# Design review: a minibinder against a Halanaerobacter jeridensis LRR protein

The target was a leucine-rich repeat (LRR) protein from Halanaerobacter jeridensis.

Target sequence: MRNLDLEENQITDVATLFFDLTELEKLRLDNNRIRSISGVAEESKLKKLFLHDNNLSSLDLRGFPNVWDVSLENNELSTINLDGFSGALIISAYNNNLTSTAGFKLSQKIHLGKLSLAENKISNIEGLRDLENLEIIDLRNNLVSDITGLSNLPSLETLSLYYNRLTNIDVLLKFDQLETVYLYGNPDLITNDDKTYDETFYPRSQAREVIETLKSRGVMVSFEIVNPY

Starting binder: GELTPEQVQYATDLVAPMFPMMGLTPDSDPEDLDELRRRVEDSVRRQFPDLSEDQREQVRQLISDTLDRLLEQERRQ

Modelled complex:
């Protein structure tokens, strides 16, 4: 058996089931009522794990080195230990209760290309560094103010930061591969442009300087709400 | 009533980055594209919980139009 589809089944507890199914490559447990899931499976061939739309408050799974696609969105996670998913390329954990990335153990995730942490309560992103293949980060709808923790991300192409608490965006200038950044909905970010009022010149803010520099490099920067009509 | 510019921008700005995040291509099955539409709509409704049913229908149409434009653009490449 390579695939096991148990989605939408009112399941509440899954403690040891996975570890007897060593030939399993895909497991769908999405859309259940799972509150806890634990275990270690050193011989697991699992490649895809769907746990989205449950009631998980924490995740403690070890020994899943072949899982490359992890779906955890729409739970109640306040903590995640991702150390058990050493080969992950895609991690989706949007719409949870996470407050920090420091516990994610991402420093060993050199293959990670796409990470969604949208719609959490994250304020500390110190764990999002040294990820050489990371192309897409979605941090929309969080509580992030300091993004200097986004360091050594040479492949970063898309960064979604809208609806946060940003105060400084200077670090965005360091992302040589950046193609798109979303910045609107950051009320603490001062982005005034040059203007004249009563013959007094008001110089543009530092954040505006960054935005215009990024635009001059061909980066799509979404920071203003545009009336489509 | 009509959607505000902010509501329009929120919905349209989710489609393009979510497409590759979900591993989708122009050749993806219709059911996978429907899942993208559902996820975007759900996110819009969480951000703007007071939308009327007319406004929710406008959101669904906006998402579909945006996705159709994205797919047309991707097929040219």
């Amino acid at each position: 058996m390579r695939n096991l589809d148990l989605e939408e089944n009112q399941i509440t507890d899954v403690a040891t089931l996975f570890f007897d199914l060593t030939e399993l490559e895909k497991l769908r447990l999405d859309n259940n009522r799972i509150r806890s899931i634990s275990g270690v499976a050193e011989e697991s061939k699992l490649k895809k794990l769907f746990l989205h739309d449950n009631n998980l408050s924490s995740l403690d799974l070890r020994g899943f080195p072949n899982v490359w696609d992890v779906s955890l969105e729409n739970n109640e996670l306040s903590t995640i230990n991702l150390d058990g998913f050493s080969g992950a390329l895609i991690i989706s954990a949007y719409n949870n209760n996470l407050t920090s990335t420091a516990g994610f153990k991402l420093s060993q995730k050199i293959h990670l290309g796409k990470l969604s942490l949208a719609e959490n309560k994250i304020s500390n992103i110190e764990g999002l560094r040294d990820l050489e293949n990371l192309e897409i980060i979605d941090l929309r709808n969080n509580l992030v103010s300091d993004i200097t923790g986004l360091s050594n991300l040479p492949s970063l192409e898309t960064l979604s930061l809208y609806y946060n608490r940003l105060t400084n965006i200077d670090v965005l200038l360091k992302f040589d591969q950046l193609e798109t950044v979303y910045l609107y909905g950051n009320p603490d970010l001062i982005t005034n442009d040059d203007k004249t009022y009563d013959e007094t010149f008001y110089p543009r803010s530092q954040a505006r300087e960054v935005i215009e520099t990024l635009k001059s490099r061909g980066v799509m920067v979404s920071f203003e709400i545009v009336n489509p009509y | 009533g009509e959607l505000t510019p902010e509501q329009v921008q929120y919905a349209t700005d989710l489609v393009a980055p979510m497409f590759p995040m979900m591993g989708l291509t122009p050749d993806s099955d219709p059911e996978d594209l429907d899942e993208l539409r559902r996820r975007v709509e759900d996110s819009v409704r969480r951000q703007f919980p007071d939308l009327s049913e007319d406004q929710r229908e406008q959101v669904r149409q906006l998402i579909s139009d945006t996705l159709d434009r994205l797919l047309e653009q991707e097929r040219r490449q």

Every structure and binding effect below is a model's best guess, and none was measured.

## Variant 1: Q9V

Computed against the starting design, the first incumbent, Q9V was negative for binding and was dropped. Q9, in binder helix 1, had packed against target Y184 and I225 and hydrogen-bonded to target S222 and the backbone of E224 and V226. Valine kept only the Y184 contact, probably because it lacks both glutamine's reach and its amide.

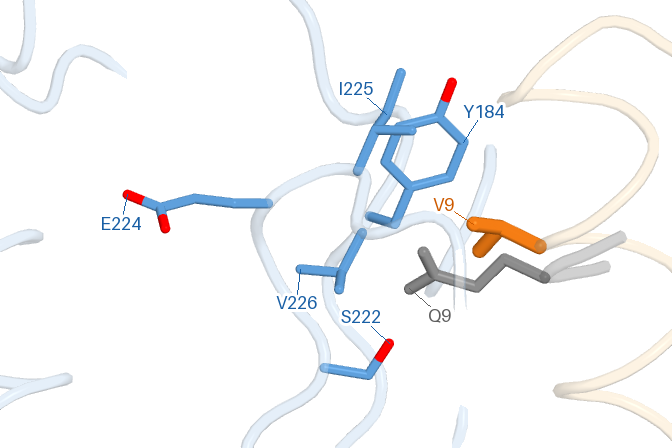
Q9V near target Y184, S222 and E224 to V226, with the old side chain gray, the new one orange and target residues blue. In every panel, a dashed line is a polar contact in that particular model; the description keeps to bonds found in a majority of the models.

## Variant 2: E6Q+Y10T+P20S+M21K

When E6Q+Y10T+P20S+M21K was tried, predicted binding dropped sharply, and the incumbent stood. All four sites lay in helix 1. Binder E6 had hydrogen-bonded to target Y163, and binder Y10 to target R140 and N141, while binder P20 and M21 lay against target K114 and I136. The model could not place the variant reliably, so its contacts were unknown and no single mutation could be blamed.

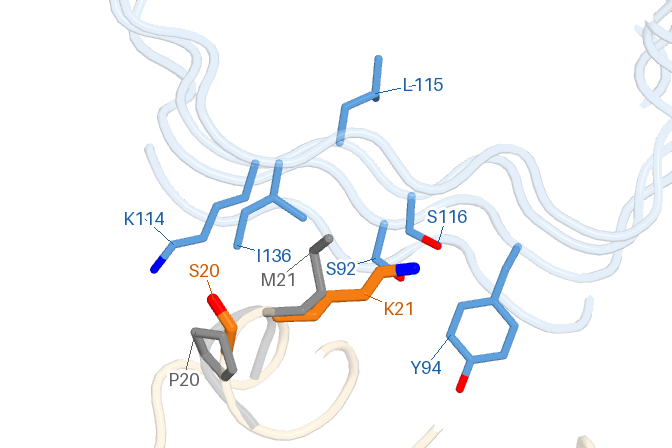
M21K and P20S, laid onto the earlier design's pose, near target K114, L115, S116 and I136.

## Variant 3: P20K+M21I

The binder with P20K+M21I was predicted to outbind the incumbent and replaced it. Binder K20 preserved proline's backbone hydrogen bond to target K114 and its packing against target I136. Binder I21 touched only I136, whereas methionine had also reached target K114, L115 and S116. These contacts did not explain the gain. Removing a proline may have eased the helix, but neither mutation was tested alone.

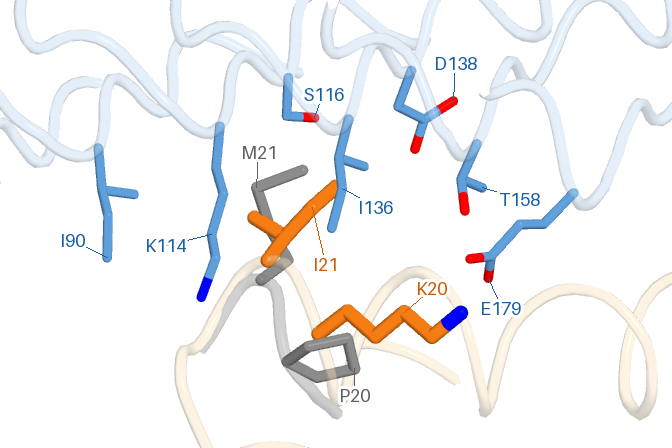
M21I and P20K near target I90, K114, S116 and I136.

## Variant 4: V8I+L14A

Swapped into the incumbent, V8I+L14A impaired modelled binding and was discarded. Helix 1 position 8 made no lasting target contact with either side chain. Binder L14 had rested against target R140, which alanine only grazed. Losing that cover over the arginine plausibly outweighed new contacts elsewhere, including binder M18 against target Y94, although V8I may also have contributed.

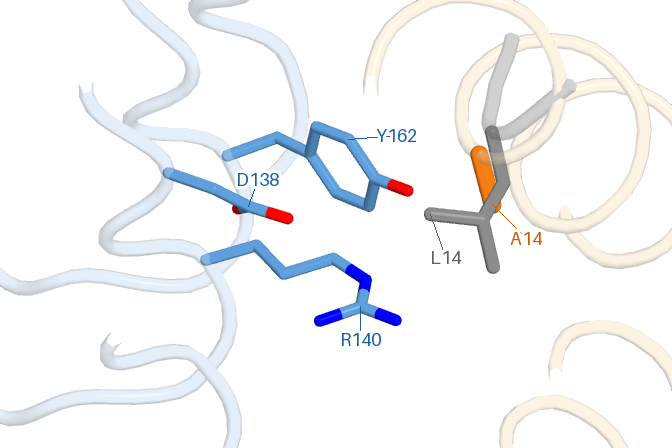
L14A near target D138, R140 and Y162.

## Variant 5: E6D+R46A

If E6D+R46A was applied, binding was expected to go down steeply, so the incumbent stayed. Binder E6 had hydrogen-bonded to target Y163 and packed against it and I225. R46, in binder helix 2, had lain against target N95 and formed a salt bridge with target E119. No dependable pose emerged. Aspartate shortens one side chain and alanine removes the other's charge, so both helices may have lost their hold.

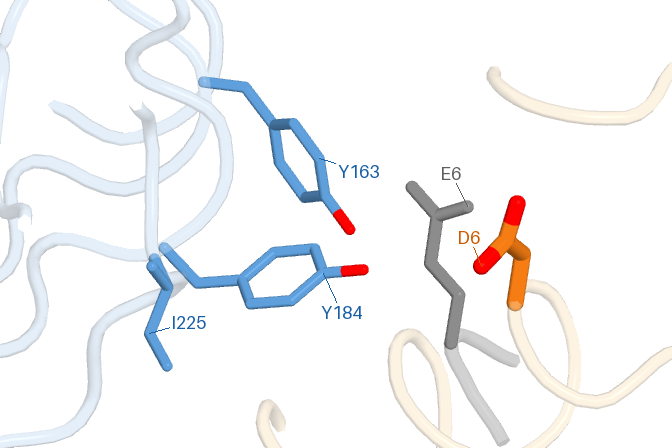
E6D near target Y163, Y184 and I225.

## Variant 6: P17L

Computed against the incumbent, P17L was positive for binding and was carried forward. This helix 1 position traded contact with target Y182 for packing against target D138, while binder K20 drew away from target I136. Leucine reaches farther than proline and restores a backbone NH, so a better fit to the target's strands or a more regular helix could account for the gain.

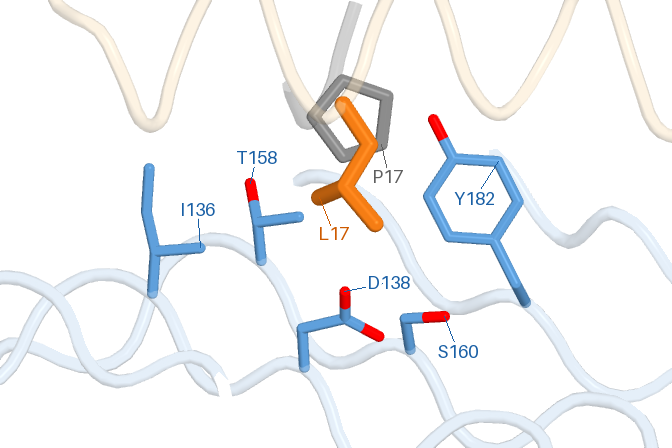
P17L near target I136, D138, S160 and Y182.

## Variant 7: L17F

L17F was tried, and binding fell sharply according to the model, so leucine stayed. Where leucine had met target D138, the ring also touched target I136, T158, S160 and Y182. Binder K20 gained a salt bridge to target E179 but lost its backbone hydrogen bond to target K114. The extra contacts did not account for the decline; the rigid ring may have been too bulky to let the helix settle.

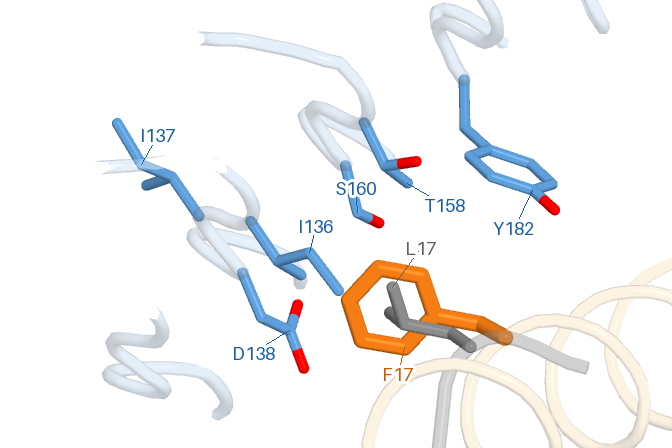
L17F near target I136, D138, T158, S160 and Y182.

## Variant 8: E2R+M18L

The binder with E2R+M18L outbound the incumbent in the prediction and took its place. In the binder's N-terminal loop, E2 had no stable partner, whereas R2 lay against target Y229. The backbone of binder L3 also hydrogen-bonded to Y229, and binder P5 settled against target N227 and P228.

In helix 1, M18 had only brushed target D138 and R140, and leucine made no persistent contact. Arginine pairs well with aromatic rings, making the hold on the target's C-terminal tail a plausible cause, though the mutations were not separated.

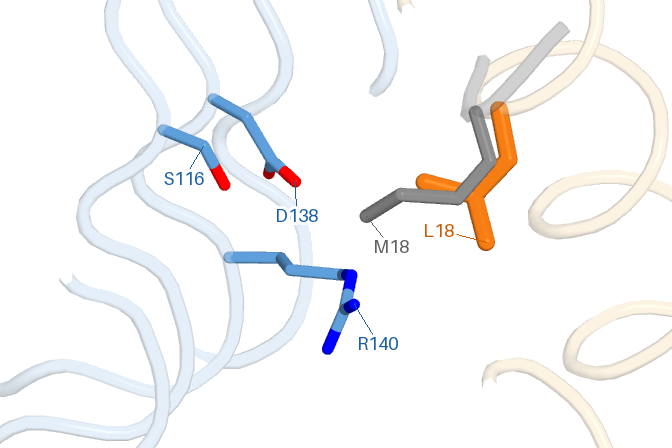
M18L near target S116, D138 and R140.

## Variant 9: L17H+R46H

Swapped into the incumbent, L17H+R46H severely impaired predicted binding and was rejected. Binder L17 had been packed against target D138 and S160, and binder R46 paired with target E119. The variant's placement was too uncertain to show contacts. Histidine is short and mostly neutral, a poor substitute in a salt bridge, and at position 17 it introduced another rigid ring. Either could have mattered.

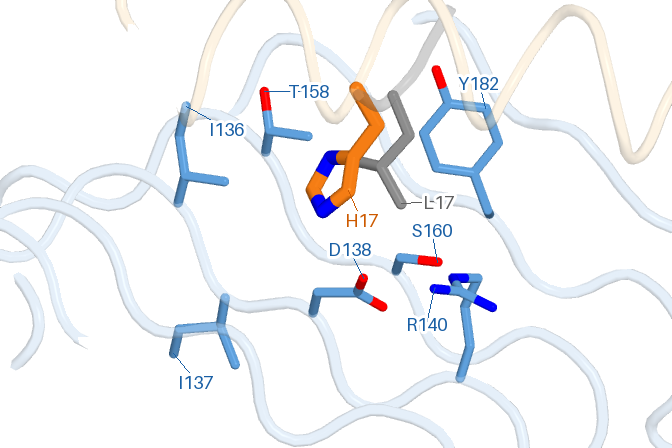
L17H near target I136, D138, S160 and Y182.

## Variant 10: P5Y+Q9S

With P5Y+Q9S applied, binding was expected to fall a long way, and neither mutation was kept. At the start of helix 1, tyrosine gave up proline's packing against target N227 and P228. Serine lost glutamine's hydrogen bonds and merely skimmed target Y184. Binder R2 and L3 also released target Y229, suggesting that the whole grip on the tail had loosened.

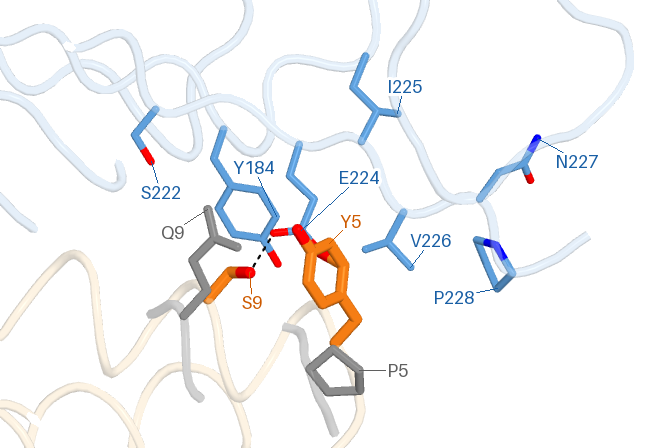
Q9S and P5Y near target Y184, S222 and E224 to P228.

## Variant 11: R2P+D13N

Computed against the incumbent, R2P+D13N was strongly negative for binding and was set aside. Proline lost the contact with target Y229, as did neighbouring binder L3. In helix 1, N13 kept aspartate's hydrogen bond to target S222 and packing against target Y182, but left target Y184 for Y162. The looser tail, the lost hydrogen bond to Y184, or both could explain the result.

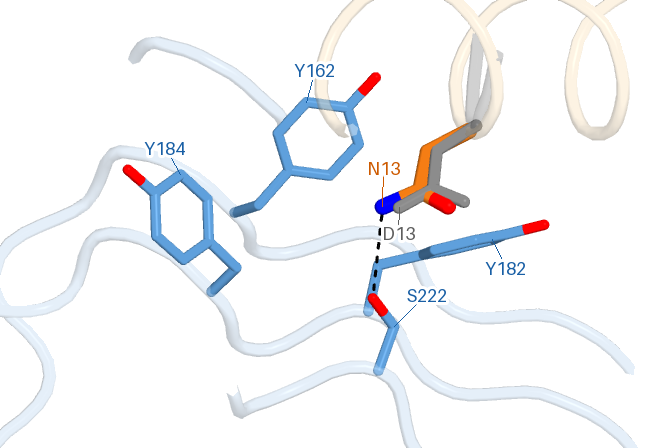
D13N near target Y162, Y182, Y184 and S222.

## Variant 12: R2E+I21E

When R2E+I21E was tried, modelled binding dropped, leaving the incumbent in place. Binder positions 2 and 3 again lost target Y229. Binder E21 kept the backbone hydrogen bond to target K114 and added a bond to target S116, but abandoned target I136 and brought its charge close to target D138. Repulsion between the acids probably added to the cost at the tail.

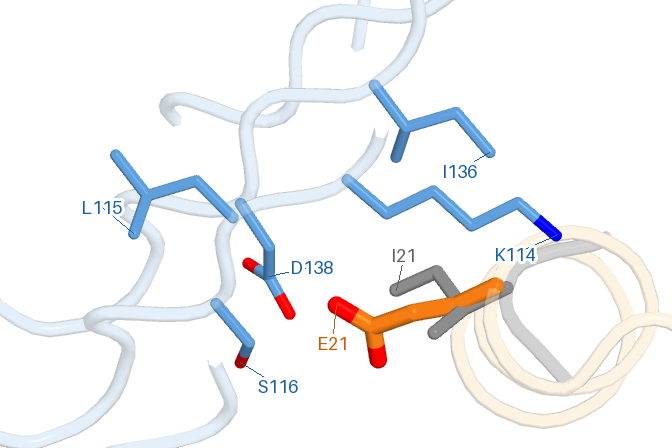
I21E near target K114, S116, I136 and D138.

## Variant 13: Q9K+E31D

The binder with Q9K+E31D was predicted to underperform the incumbent and went no further. Binder K9 still hydrogen-bonded to target S222 and the E224 backbone, but no longer to V226 or Y184, and binder L3 and P5 lost their tail contacts. Unlike glutamine's amide, lysine's amine can only donate hydrogen bonds, which may explain the poorer fit. In helix 2, E31D removed only a glancing contact with target R28.

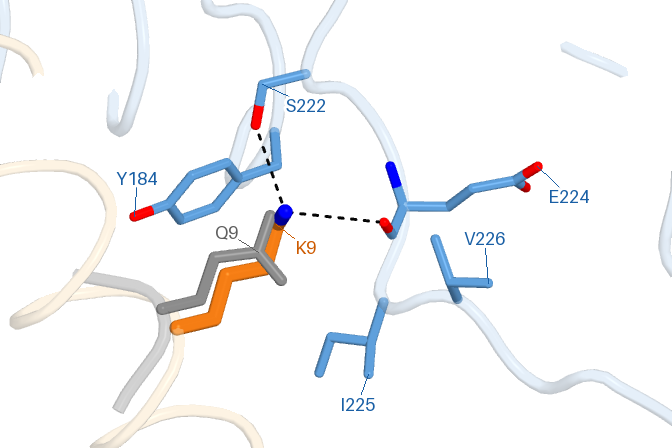
Q9K near target Y184, S222 and E224 to V226.

## Variant 14: R2Q+E6D+L14I+S43P

Swapped into the incumbent, R2Q+E6D+L14I+S43P greatly impaired computed binding and was dropped. Binder Q2 lost target Y229, binder D6 left target Y163 and I225 to hydrogen-bond with Y184, and binder I14 still met target R140. Binder S43 had hydrogen-bonded to target E119 and R140; proline scarcely reached either and may have distorted helix 2. The individual costs could not be separated.

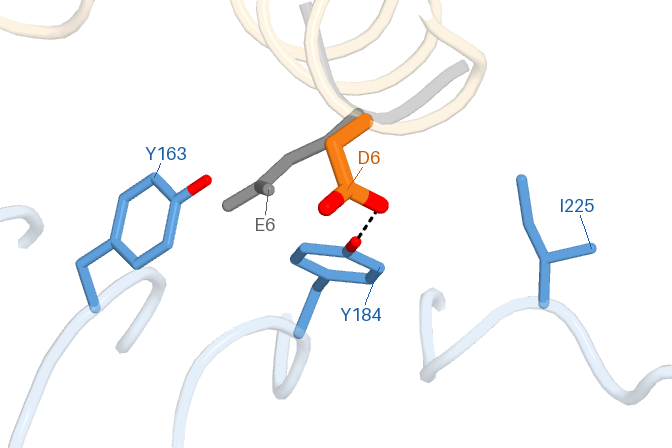
E6D near target Y163, Y184 and I225.

## Variant 15: Y10K

If Y10K was applied, binding was expected to go down sharply, so tyrosine stayed. Binder Y10 had packed against target Y162 and Y163 and hydrogen-bonded to target N141. With lysine, the model found no convincing bound arrangement. Since this mutation came alone, it pointed to Y10 as an anchor whose flat ring and hydroxyl a flexible cation could not replace.

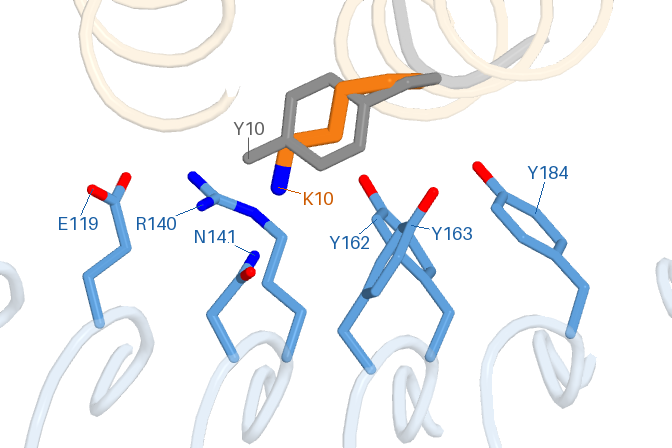
Y10K, laid onto the earlier design's pose, near target R140, N141, Y162 and Y163.

## Variant 16: D13Y+I21F+D27E+Q73E

Computed against the incumbent, D13Y+I21F+D27E+Q73E was positive for binding, and all four mutations were adopted. Binder Y13 exchanged hydrogen bonds to target Y184 and S222 for one to S160, and packed against target R140, S160, Y162 and Y182. Binder F21 kept the backbone bond to target K114 and extended its packing from target I136 to I90, K114, L115 and S116.

Binder positions 27, in a loop, and 73, in helix 3, stayed clear of the target. Broader aromatic coverage of the target's strands was the likeliest benefit, though neither ring could be credited alone.

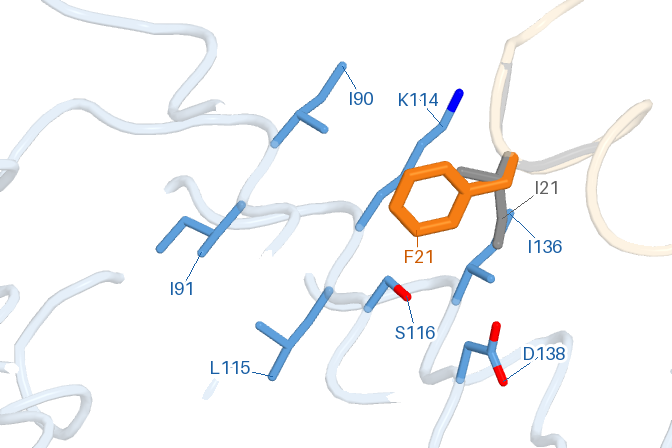
I21F near target I90, K114, L115, S116 and I136.

## Variant 17: R2E+Y13D+L17P+R56K

R2E+Y13D+L17P+R56K was tried; predicted binding dropped steeply, and the incumbent held. Binder E2 lost target Y229, binder D13 only brushed target Y182 and S222, and binder P17 moved from target D138 to Y182. Position 56, in binder helix 3, remained outside the interface. New salt bridges from binder K20 to target E157 and E179 apparently could not offset three reversions to starting residues.

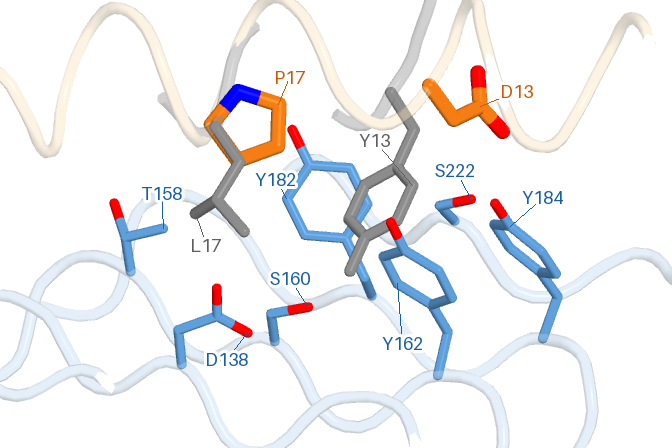
Y13D and L17P near target D138, S160, Y162, Y182 and S222.

## Variant 18: P5M+Y13L

The binder with P5M+Y13L fell far short of the incumbent in predicted binding and was discarded. Binder P5 had fitted against target N227 and P228, and binder Y13 among target R140, S160, Y162 and Y182. The new pose was too doubtful to interpret. Methionine lacks proline's compact rigidity, and leucine lacks tyrosine's ring and hydroxyl, so both sites may have suffered.

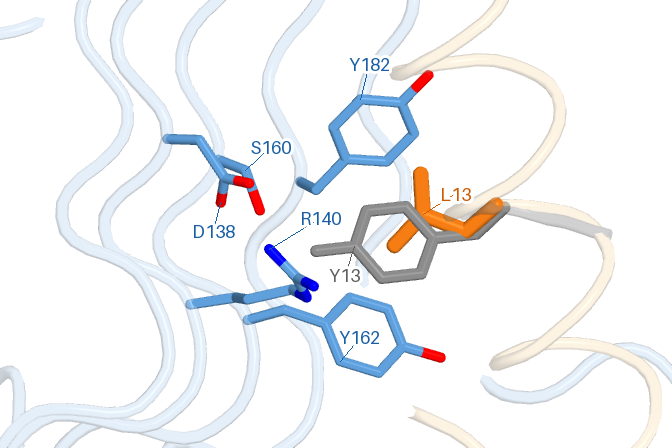
Y13L, laid onto the earlier design's pose, near target R140, S160, Y162 and Y182.

## The resulting design and the target's preferences

Variant 16 was the best design overall, with a confidently modelled interface and far better predicted binding than the start. It carried E2R+D13Y+P17L+M18L+P20K+M21F+D27E+Q73E.

Final binder: GRLTPEQVQYATYLVALLFKFMGLTPESDPEDLDELRRRVEDSVRRQFPDLSEDQREQVRQLISDTLDRLLEEERRQ

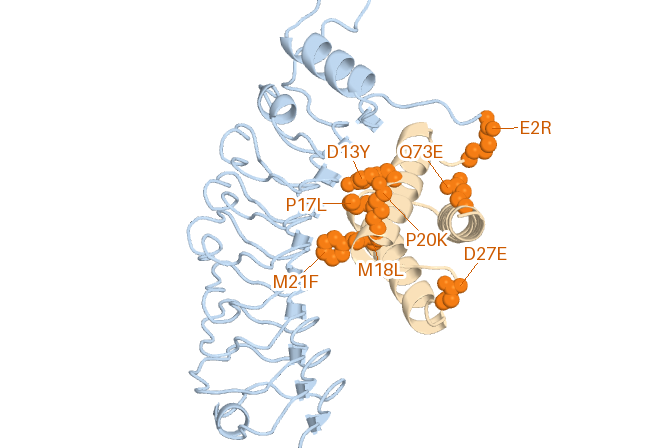
The final complex, with the target pale blue, the binder pale orange and side chains that differ from the start shown as orange spheres.

The predictions favored a binder whose first helix laid aromatic side chains along the target's repeats: Y10 against target Y162 and Y163, Y13 over target S160 and Y182, and F21 over target I90 and I136. Between them, they favored leucine at binder position 14, against target R140, and at 17, against target D138.

At the target's tail, the model preferred binder R2 against Y229, a compact P5 against N227 and P228, and the Q9 amide bonded to the backbone. It also favored keeping binder E6 within reach of target Y163, and S43 and R46 of helix 2 paired with target E119. Single mutations supported the choices at binder positions 9, 10 and 17; the rest were inferred from combinations.

The predictions argued against shortening or charging binder Q9, removing the ring at 10 or 13, putting proline or an aromatic ring at 17, placing an acid at 21 beside target D138, and giving up the contacts with target E119 or Y229.